The target is a bacterial DUF3791 domain-containing protein.

Target sequence: MVKKLKLPEGEGGMTKTDRNILEYIVVCISEFAVRYGMHMKDAYIYLKQYKGIEFLKEFYDVEHTLSFDDVLDDLYAICRKNGGAA

Starting nanobody, numbered sequentially: DVQLQASGGGSVQAGGSLRLSCVASQNLSTNTRFGWYRQVPGSQRERVALISKRFTVYAGSVEGRFTISRDNAKNSIYLQMNNLKPEDSAVYYCRAFLRRSYWGQGTQVTVSS

Modelled complex:
Amino acid sequence: MVKKLKLPEGEGGMTKTDRNILEYIVVCISEFAVRYGMHMKDAYIYLKQYKGIEFLKEFYDVEHTLSFDDVLDDLYAICRKNGGAA
Amino acid sequence: DVQLQASGGGSVQAGGSLRLSCVASQNLSTNTRFGWYRQVPGSQRERVALISKRFTVYAGSVEGRFTISRDNAKNSIYLQMNNLKPEDSAVYYCRAFLRRSYWGQGTQVTVSS
């Protein structure tokens, strides 16, 4: 395993805001997995395939202020509209 | 600064319909996101619907009854409200998401039983 370069902060790498969004998305995947009885990997694949992850990125400024019940309802609806079965 | 003009509120009996309109003061990018929110006295403003180029999403209480839409040629956003219920009575606000949020003035919707 070769050494990894230190990621630059805020100029050519990931900003603090980008890290906050990624951390939020991870939590949403975990909460979705719990609500629908899925392994985390399967929840991630499902949410990525049916545009749930894209939705969270696009509406982060709104969704992160809501309860997880509301966010998971939004994710369910978005995924169903985009071809999801769950 | 962007100014948003909301209109179309009024009084209607339960089961009726209203169409709210929101016009922006200048042309906005097709990537601009918009929302409709509502507020009853003594409560926090709640999200009703959001729209972007790729997505629409609704509060569960209005799903299937309300439709958010956008007409880029008229620089306008709409909320079609069908099968209205007394609990839909509120002041409705439109919102544009740019570098900062911009809010329209409220338009009152009153639904009588």
């Amino acid at each position: 395993m070769v050494k990894k370069l230190k990621l630059p902060e805020g100029e050519g790498g990931m900003t603090k805001t980008d890290r906050n969004i990624l951390e939020y998305i991870v939590v949403c995947i975990s909460e979705f997995a719990v609500r629908y009885g899925m392994h985390m990997k399967d929840a991630y694949i499902y949410l990525k395939q049916y545009k749930g992850i894209e939705f969270l990125k696009e509406f982060y400024d709104v969704e992160h202020t809501l309860s997880f019940d509301d966010v998971l309802d939004d994710l369910y609806a978005i995924c169903r509209k985009n071809g999801g079965a769950a | 600064d962007v100014q948003l003009q909301a209109s179309g509120g009024g009084s209607v009996q339960a089961g009726g319909s209203l169409r709210l309109s929101c016009v922006a003061s200048q042309n906005l990018s097709t990537n601009t996101r918009f929302g409709w929110y509502r507020q009853v006295p003594g409560s926090q403003r709640e999200r009703v619907a959001l729209i972007s180029k790729r997505f629409t999403v609704y509060a569960g209480s209005v799903e299937g009854r309300f439709t958010i839409s956008r007409d880029n040629a008229k620089n306008s956003i709409y909320l079609q409200m069908n099968n209205l219920k007394p609990e839909d009575s509120a002041v409705y606000y439109c919102r544009a998401f740019l570098r900062r949020s911009y809010w329209g003035q409220g338009t009152q919707v009153t639904v009588s039983s």

Nothing here was tested at the bench; all structures and effects on binding are a model's predictions.

Trial 1 made R33I in the binder's CDR1, and it ranked lower than the starting design. The arginine had formed a salt bridge with target D61 and a hydrogen bond to the backbone of target E58. Isoleucine lay against target F59 and V62 but could make neither polar contact, and new backbone hydrogen bonds from binder K53 and R54 to target E58 apparently did not compensate.

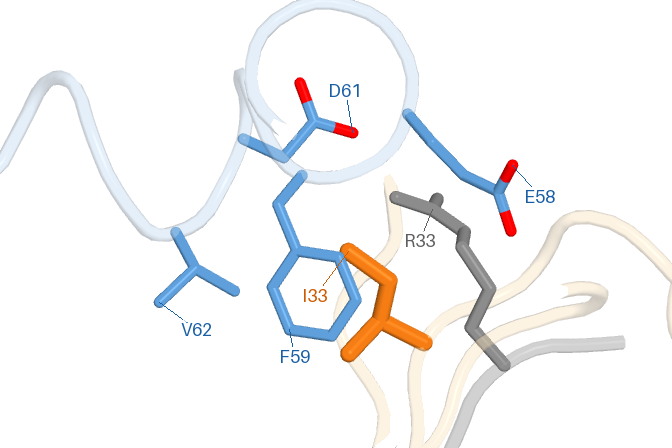
R33I beside target E58, F59, D61 and V62, with the old side chain gray, the new one orange and target residues blue. Each close-up shows one of several predicted models, with close polar atoms joined by dashes; a bond that most other predictions lack is treated as absent in the text.

Trial 2, T30I in CDR1, came out ahead in the prediction and became the running best. Neither threonine nor isoleucine made a lasting contact with the target, so the interface did not explain the gain.

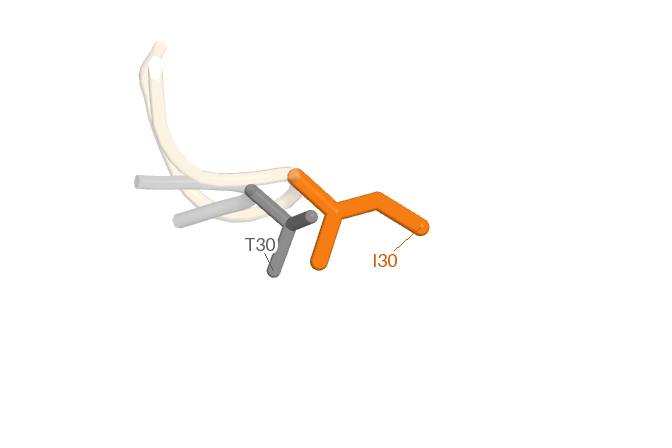
T30I, with no target residue near enough to draw.

In trial 3, L50G in CDR2 underperformed the running best in silico. Leucine had rested against target F59 and V62, whereas glycine only grazed F59. Nearby binder residues gained contacts with target E58, but binder T56 lost a hydrogen bond to target K81. Uncovering the hydrophobic patch was probably the main cost.

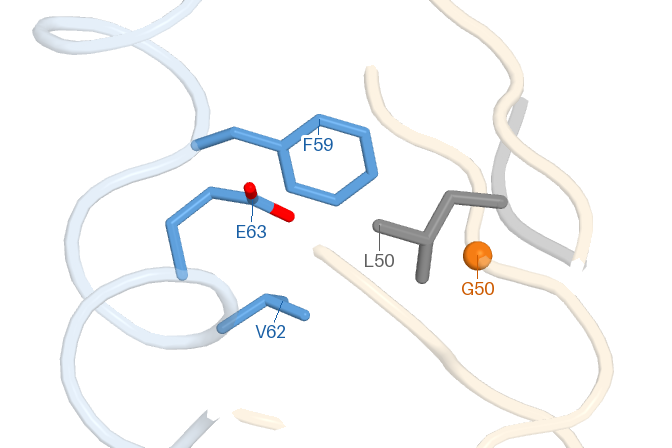
L50G with target F59, V62 and E63.

Trial 4 repeated R33I, now alongside T30I, and the calculation disfavored it again. As before, the bonds to target D61 and the target E58 backbone gave way to nonpolar contact with F59 and V62. Binder T56 also lost a hydrogen bond to target K81, and binder V57 lost contact with target D74.

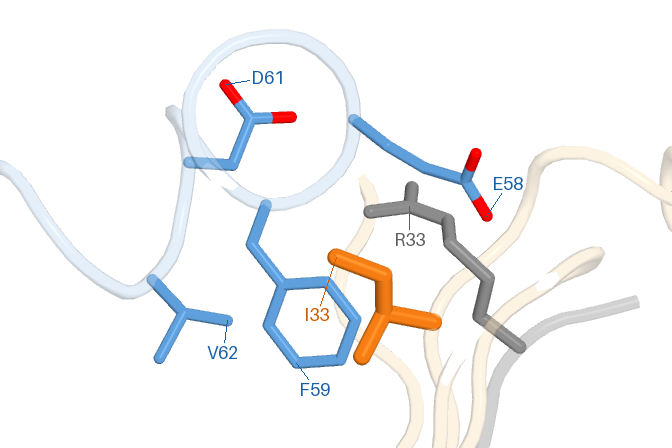
R33I with target E58, F59, D61 and V62.

With F55L in CDR2, trial 5 ranked far lower. The binder's phenylalanine had spread across target K51, E54, F55, E58, F59 and I78, and the leucine variant could not be placed reliably on the target. Leucine is also hydrophobic, which suggested that the site needed the broad, flat ring.

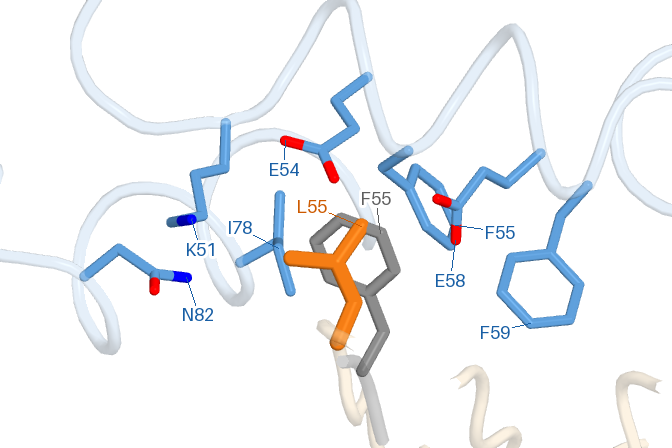
Binder F55L among target K51, E54, F55, E58, F59, I78 and N82.

Trial 6 introduced S52G in CDR2 and was predicted to bind much more weakly. Serine had hydrogen-bonded to target E58 while touching target F59; with glycine, no convincing complex emerged. Losing the hydroxyl may have been enough, though glycine could also have loosened the loop.

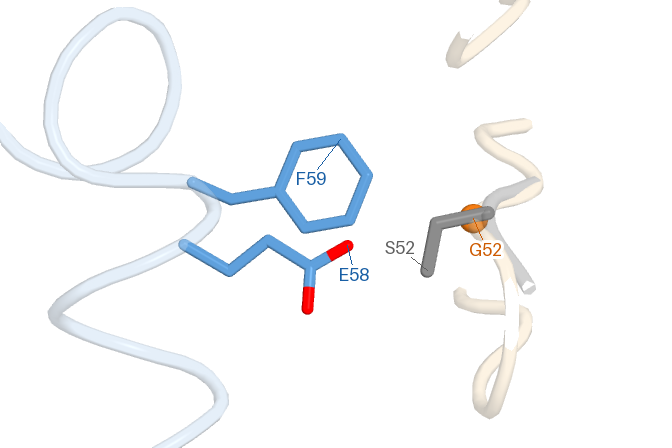
S52G laid onto the earlier design's pose, with target E58 and F59.

Trial 7 combined R33F, S52W and R54Y, and came out far behind. The original residues had supplied polar contacts to target E54, E58 and D61, and the variant had no dependable binding geometry. Bulky aromatics plausibly suited this acidic stretch poorly, but the trial could not apportion the blame.

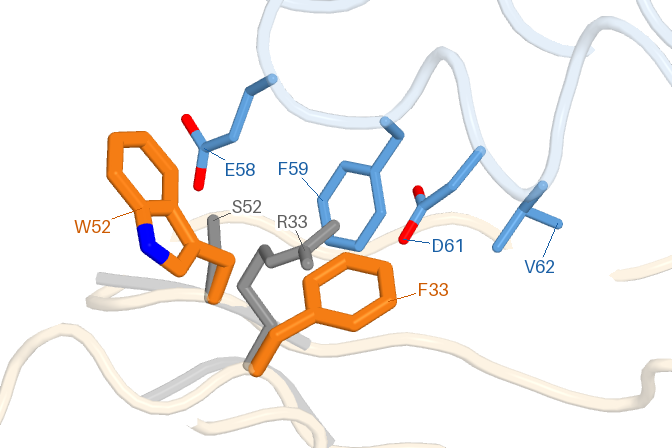
R33F and S52W laid onto the earlier design's pose, with target E58, F59, D61 and V62.

F55R, in trial 8, was strongly disfavored. The model could not settle on a placement for it. Although target E54 and E58 were nearby, the binder's ring had also covered target F55, F59 and I78, and a flexible, charged side chain was probably a poor partner for those.

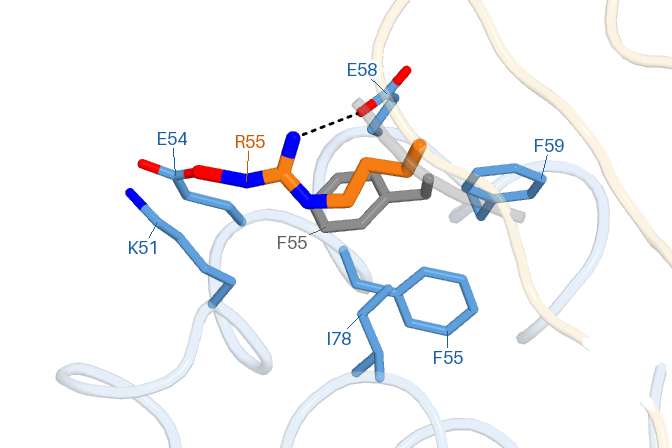
Binder F55R among target K51, E54, F55, E58, F59 and I78.

Trial 9 tried V57N in CDR2, which ranked far below the running best. Valine had fitted against target F55, D74 and I78, while the asparagine variant's position was uncertain. The two side chains are close in size, so the likely problem was a polar amide in a largely nonpolar spot.

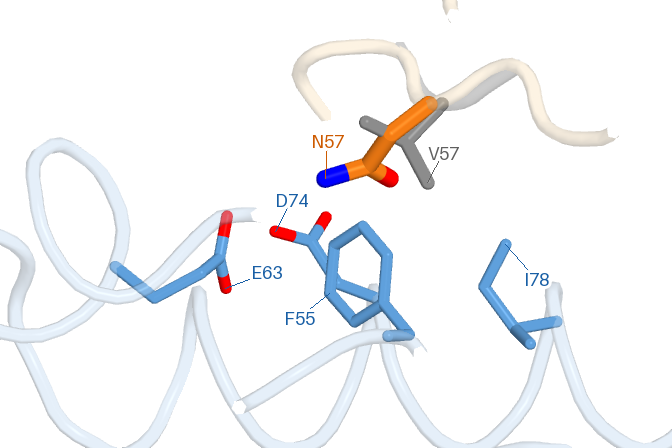
V57N laid onto the earlier design's pose, with target F55, E63, D74 and I78.

In trial 10, L50Y underperformed by a wide margin. No trustworthy complex was predicted once tyrosine replaced the leucine lying on target F59 and V62. Read with L50G, this suggested a size preference: glycine left the space empty, and tyrosine probably overfilled it.

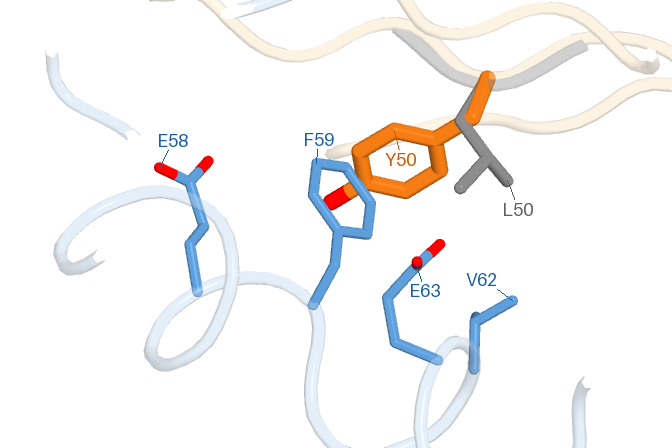
L50Y laid onto the earlier design's pose, with target E58, F59, V62 and E63.

Trial 11, S29D in CDR1, was favored by the calculation and joined T30I in the running best. Position 29 had no consistent contact with the target before or after, so the contacts offered no reason for the improvement.

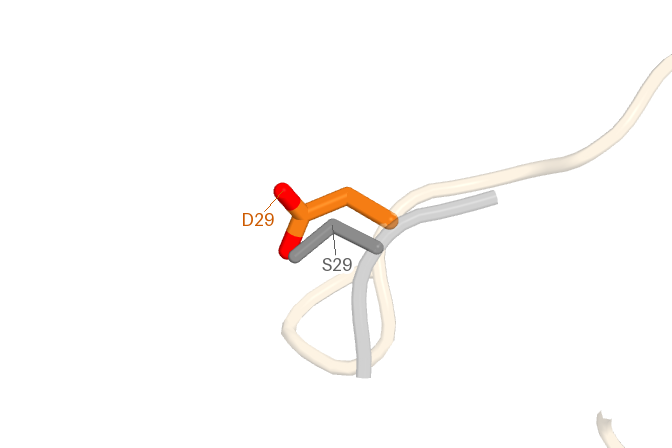
S29D, with no target residue near enough to draw.

R33K ranked about level with the running best in trial 12 and was not carried forward. Lysine kept the hydrogen bond to the target E58 backbone and the contact with target F59, but not the salt bridge to target D61. That bridge therefore seemed dispensable when a long, positively charged hydrogen-bond donor remained.

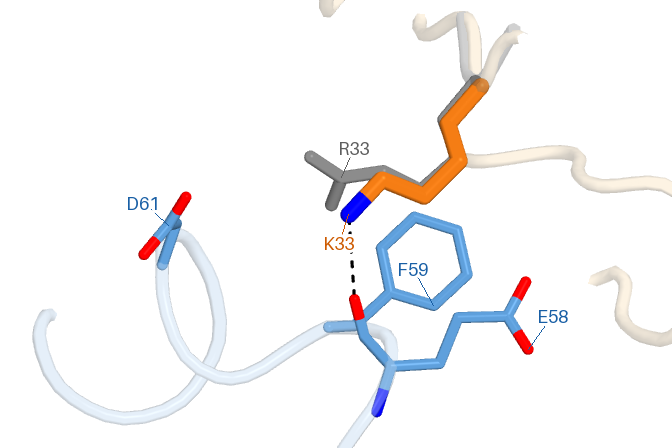
R33K with target E58, F59 and D61.

Trial 13 made V57H and came out far behind in the prediction. Histidine kept valine's contacts with target F55 and D74, reached I78 and added a hydrogen bond to D74, while binder T56 lost a hydrogen bond to target K81. Those changes hardly accounted for so large a drop. Perhaps the larger, more polar ring fitted poorly despite its extra contacts.

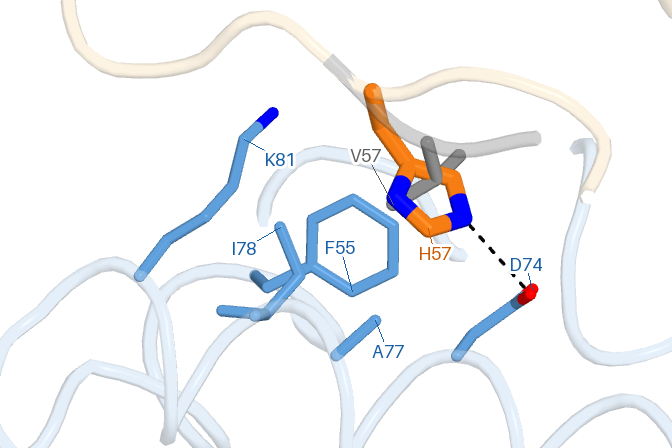
V57H with target F55, D74, A77, I78 and K81.

Trial 14 tested R54Y alone, and the variant was predicted to bind far more weakly. This CDR2 arginine had formed salt bridges with target E54 and E58, and without it the model found no reliable arrangement. Those glutamates sit about a helical turn apart, and neutral tyrosine presumably could not replace a positive charge shared between them.

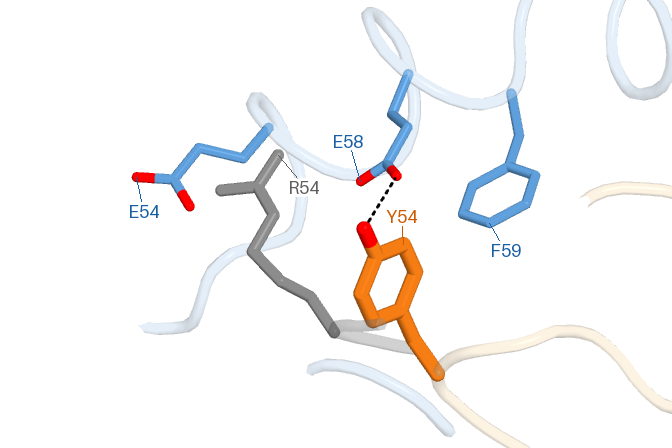
R54Y with target E54, E58 and F59.

In trial 15, R33L ranked far lower. The complex was too uncertain to read new contacts from, but leucine, like isoleucine, had no way to reproduce arginine's bonds to target D61 and the target E58 backbone. Why it suffered more than isoleucine was unclear.

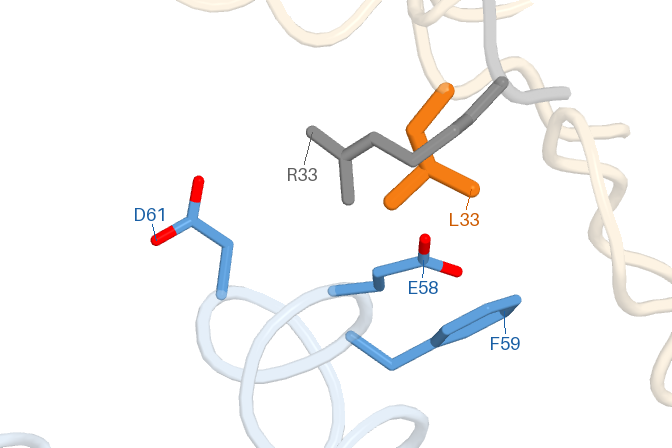
R33L with target E58, F59 and D61.

Trial 16 brought together R33K, Y58E in CDR2 and F97I in CDR3; it outperformed the running best in silico, and all three were carried forward. Binder Y58 had only brushed target D74 and K81, whereas the new glutamate formed a salt bridge with K81. Binder K33 kept the arginine's contacts, this time including the bridge to target D61. Binder F97 had leaned on target V62, but I97 only skimmed D61 and V62. In the framework, binder R47 gained a contact with target L66. This trial alone could not say which mutation helped.

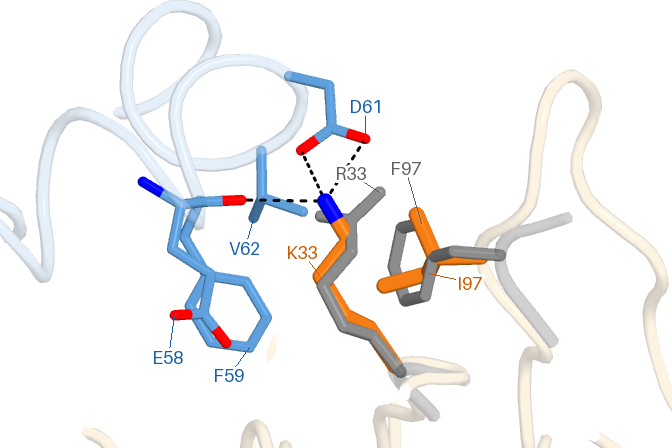
R33K and F97I with target E58, F59, D61 and V62.

Trial 17 made the reversion E58Y in the binder, and it ranked lower. The salt bridge to target K81 disappeared, leaving tyrosine in faint contact with target D74 and K81. Because only this residue changed, the comparison showed that the glutamate contributed, most likely through that charge pair.

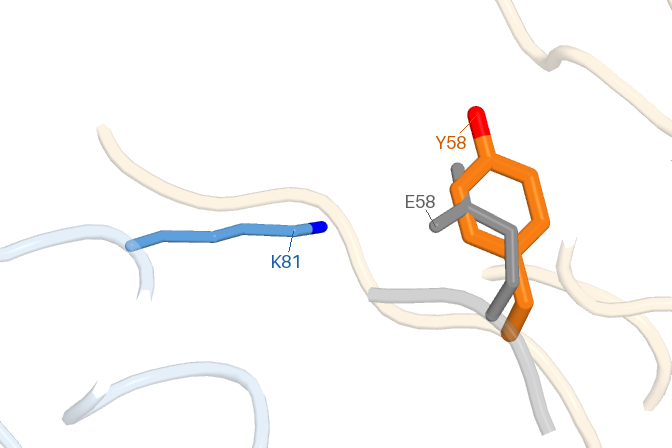
Binder E58Y with target K81.

Trial 18 combined F55R with I97F and S101D in CDR3, and the calculation heavily disfavored it. No credible placement was found. Binder S101 had made no stable target contact, and I97 only marginal ones. Since F55R had done similar damage alone, losing the ring from the patch around target F55, F59 and I78 was the likeliest cause, though the other mutations were not isolated.

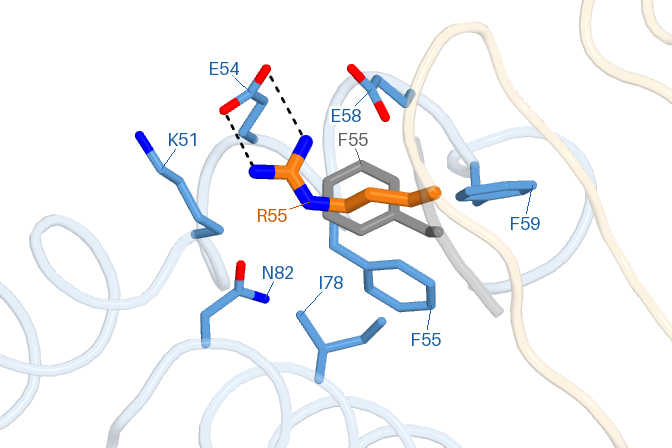
Binder F55R among target K51, E54, F55, E58, F59, I78 and N82.

In trial 19, V57K was predicted to bind much more weakly. Lysine made a salt bridge with target D74 and touched A77 and I78, but gave up valine's contact with target F55. Binder R54 lost its bridge to target E58 and sat near the like-charged target K51, while binder R47 lost touch with target L66. The new charge pair apparently came at the expense of the surrounding fit.

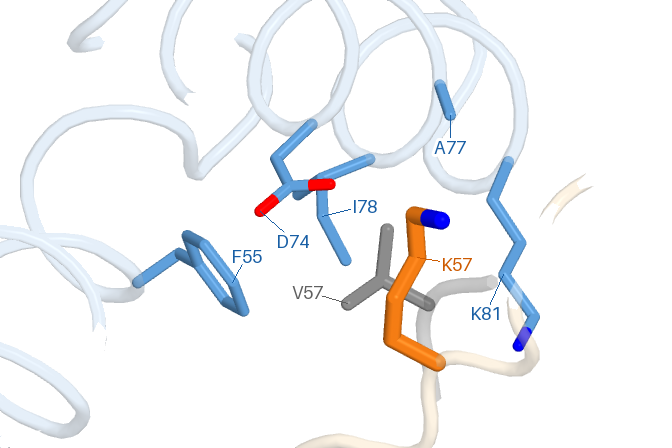
V57K with target F55, D74, A77, I78 and K81.

The best design overall was the one from trial 16, carrying S29D, T30I, R33K, Y58E and F97I. It ranked far higher than the start, and its interface was predicted with confidence.

Final sequence: DVQLQASGGGSVQAGGSLRLSCVASQNLDINTKFGWYRQVPGSQRERVALISKRFTVEAGSVEGRFTISRDNAKNSIYLQMNNLKPEDSAVYYCRAILRRSYWGQGTQVTVSS

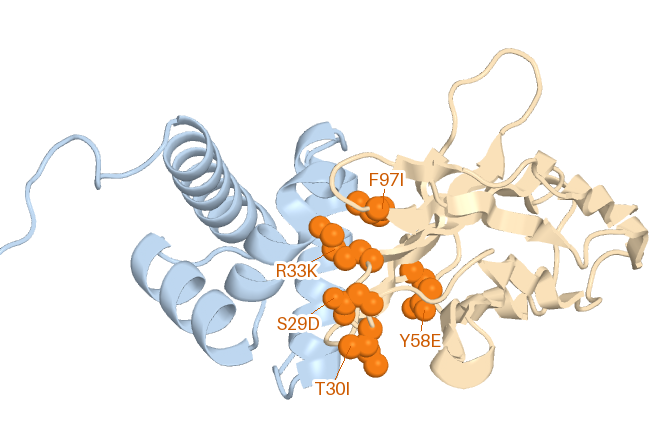
The whole final complex, with the target pale blue, the binder pale orange and side chains that differ from the start as orange spheres.

Against this mostly helical site, the predictions favored a closely fitted hydrophobic center supplied by CDR2. That meant an aromatic ring at binder position 55 over target F55, F59 and I78, a medium aliphatic side chain at 50 against target F59 and V62, and a small nonpolar one at 57 against target F55, D74 and I78.

Around that center, they favored complementary polar groups: binder R54 for target E54 and E58, the small hydroxyl of binder S52 for target E58, lysine or arginine at 33 for the target E58 backbone and nearby D61, and glutamate at binder position 58 for target K81. Binder R47, paired with target E63 and D74, and binder T56, hydrogen-bonded to target K81, also belonged to the modelled interface but were never varied. Binder D29 and I30 helped without an evident contact, and I97 was never tested alone.

The changes to avoid, by these predictions, were nonpolar residues at binder position 33, loss of the charge at 54 or the ring at 55, glycine at 50 or 52, a bulky ring at 50, and polar or charged residues at 57, even those that gained a bond to target D74.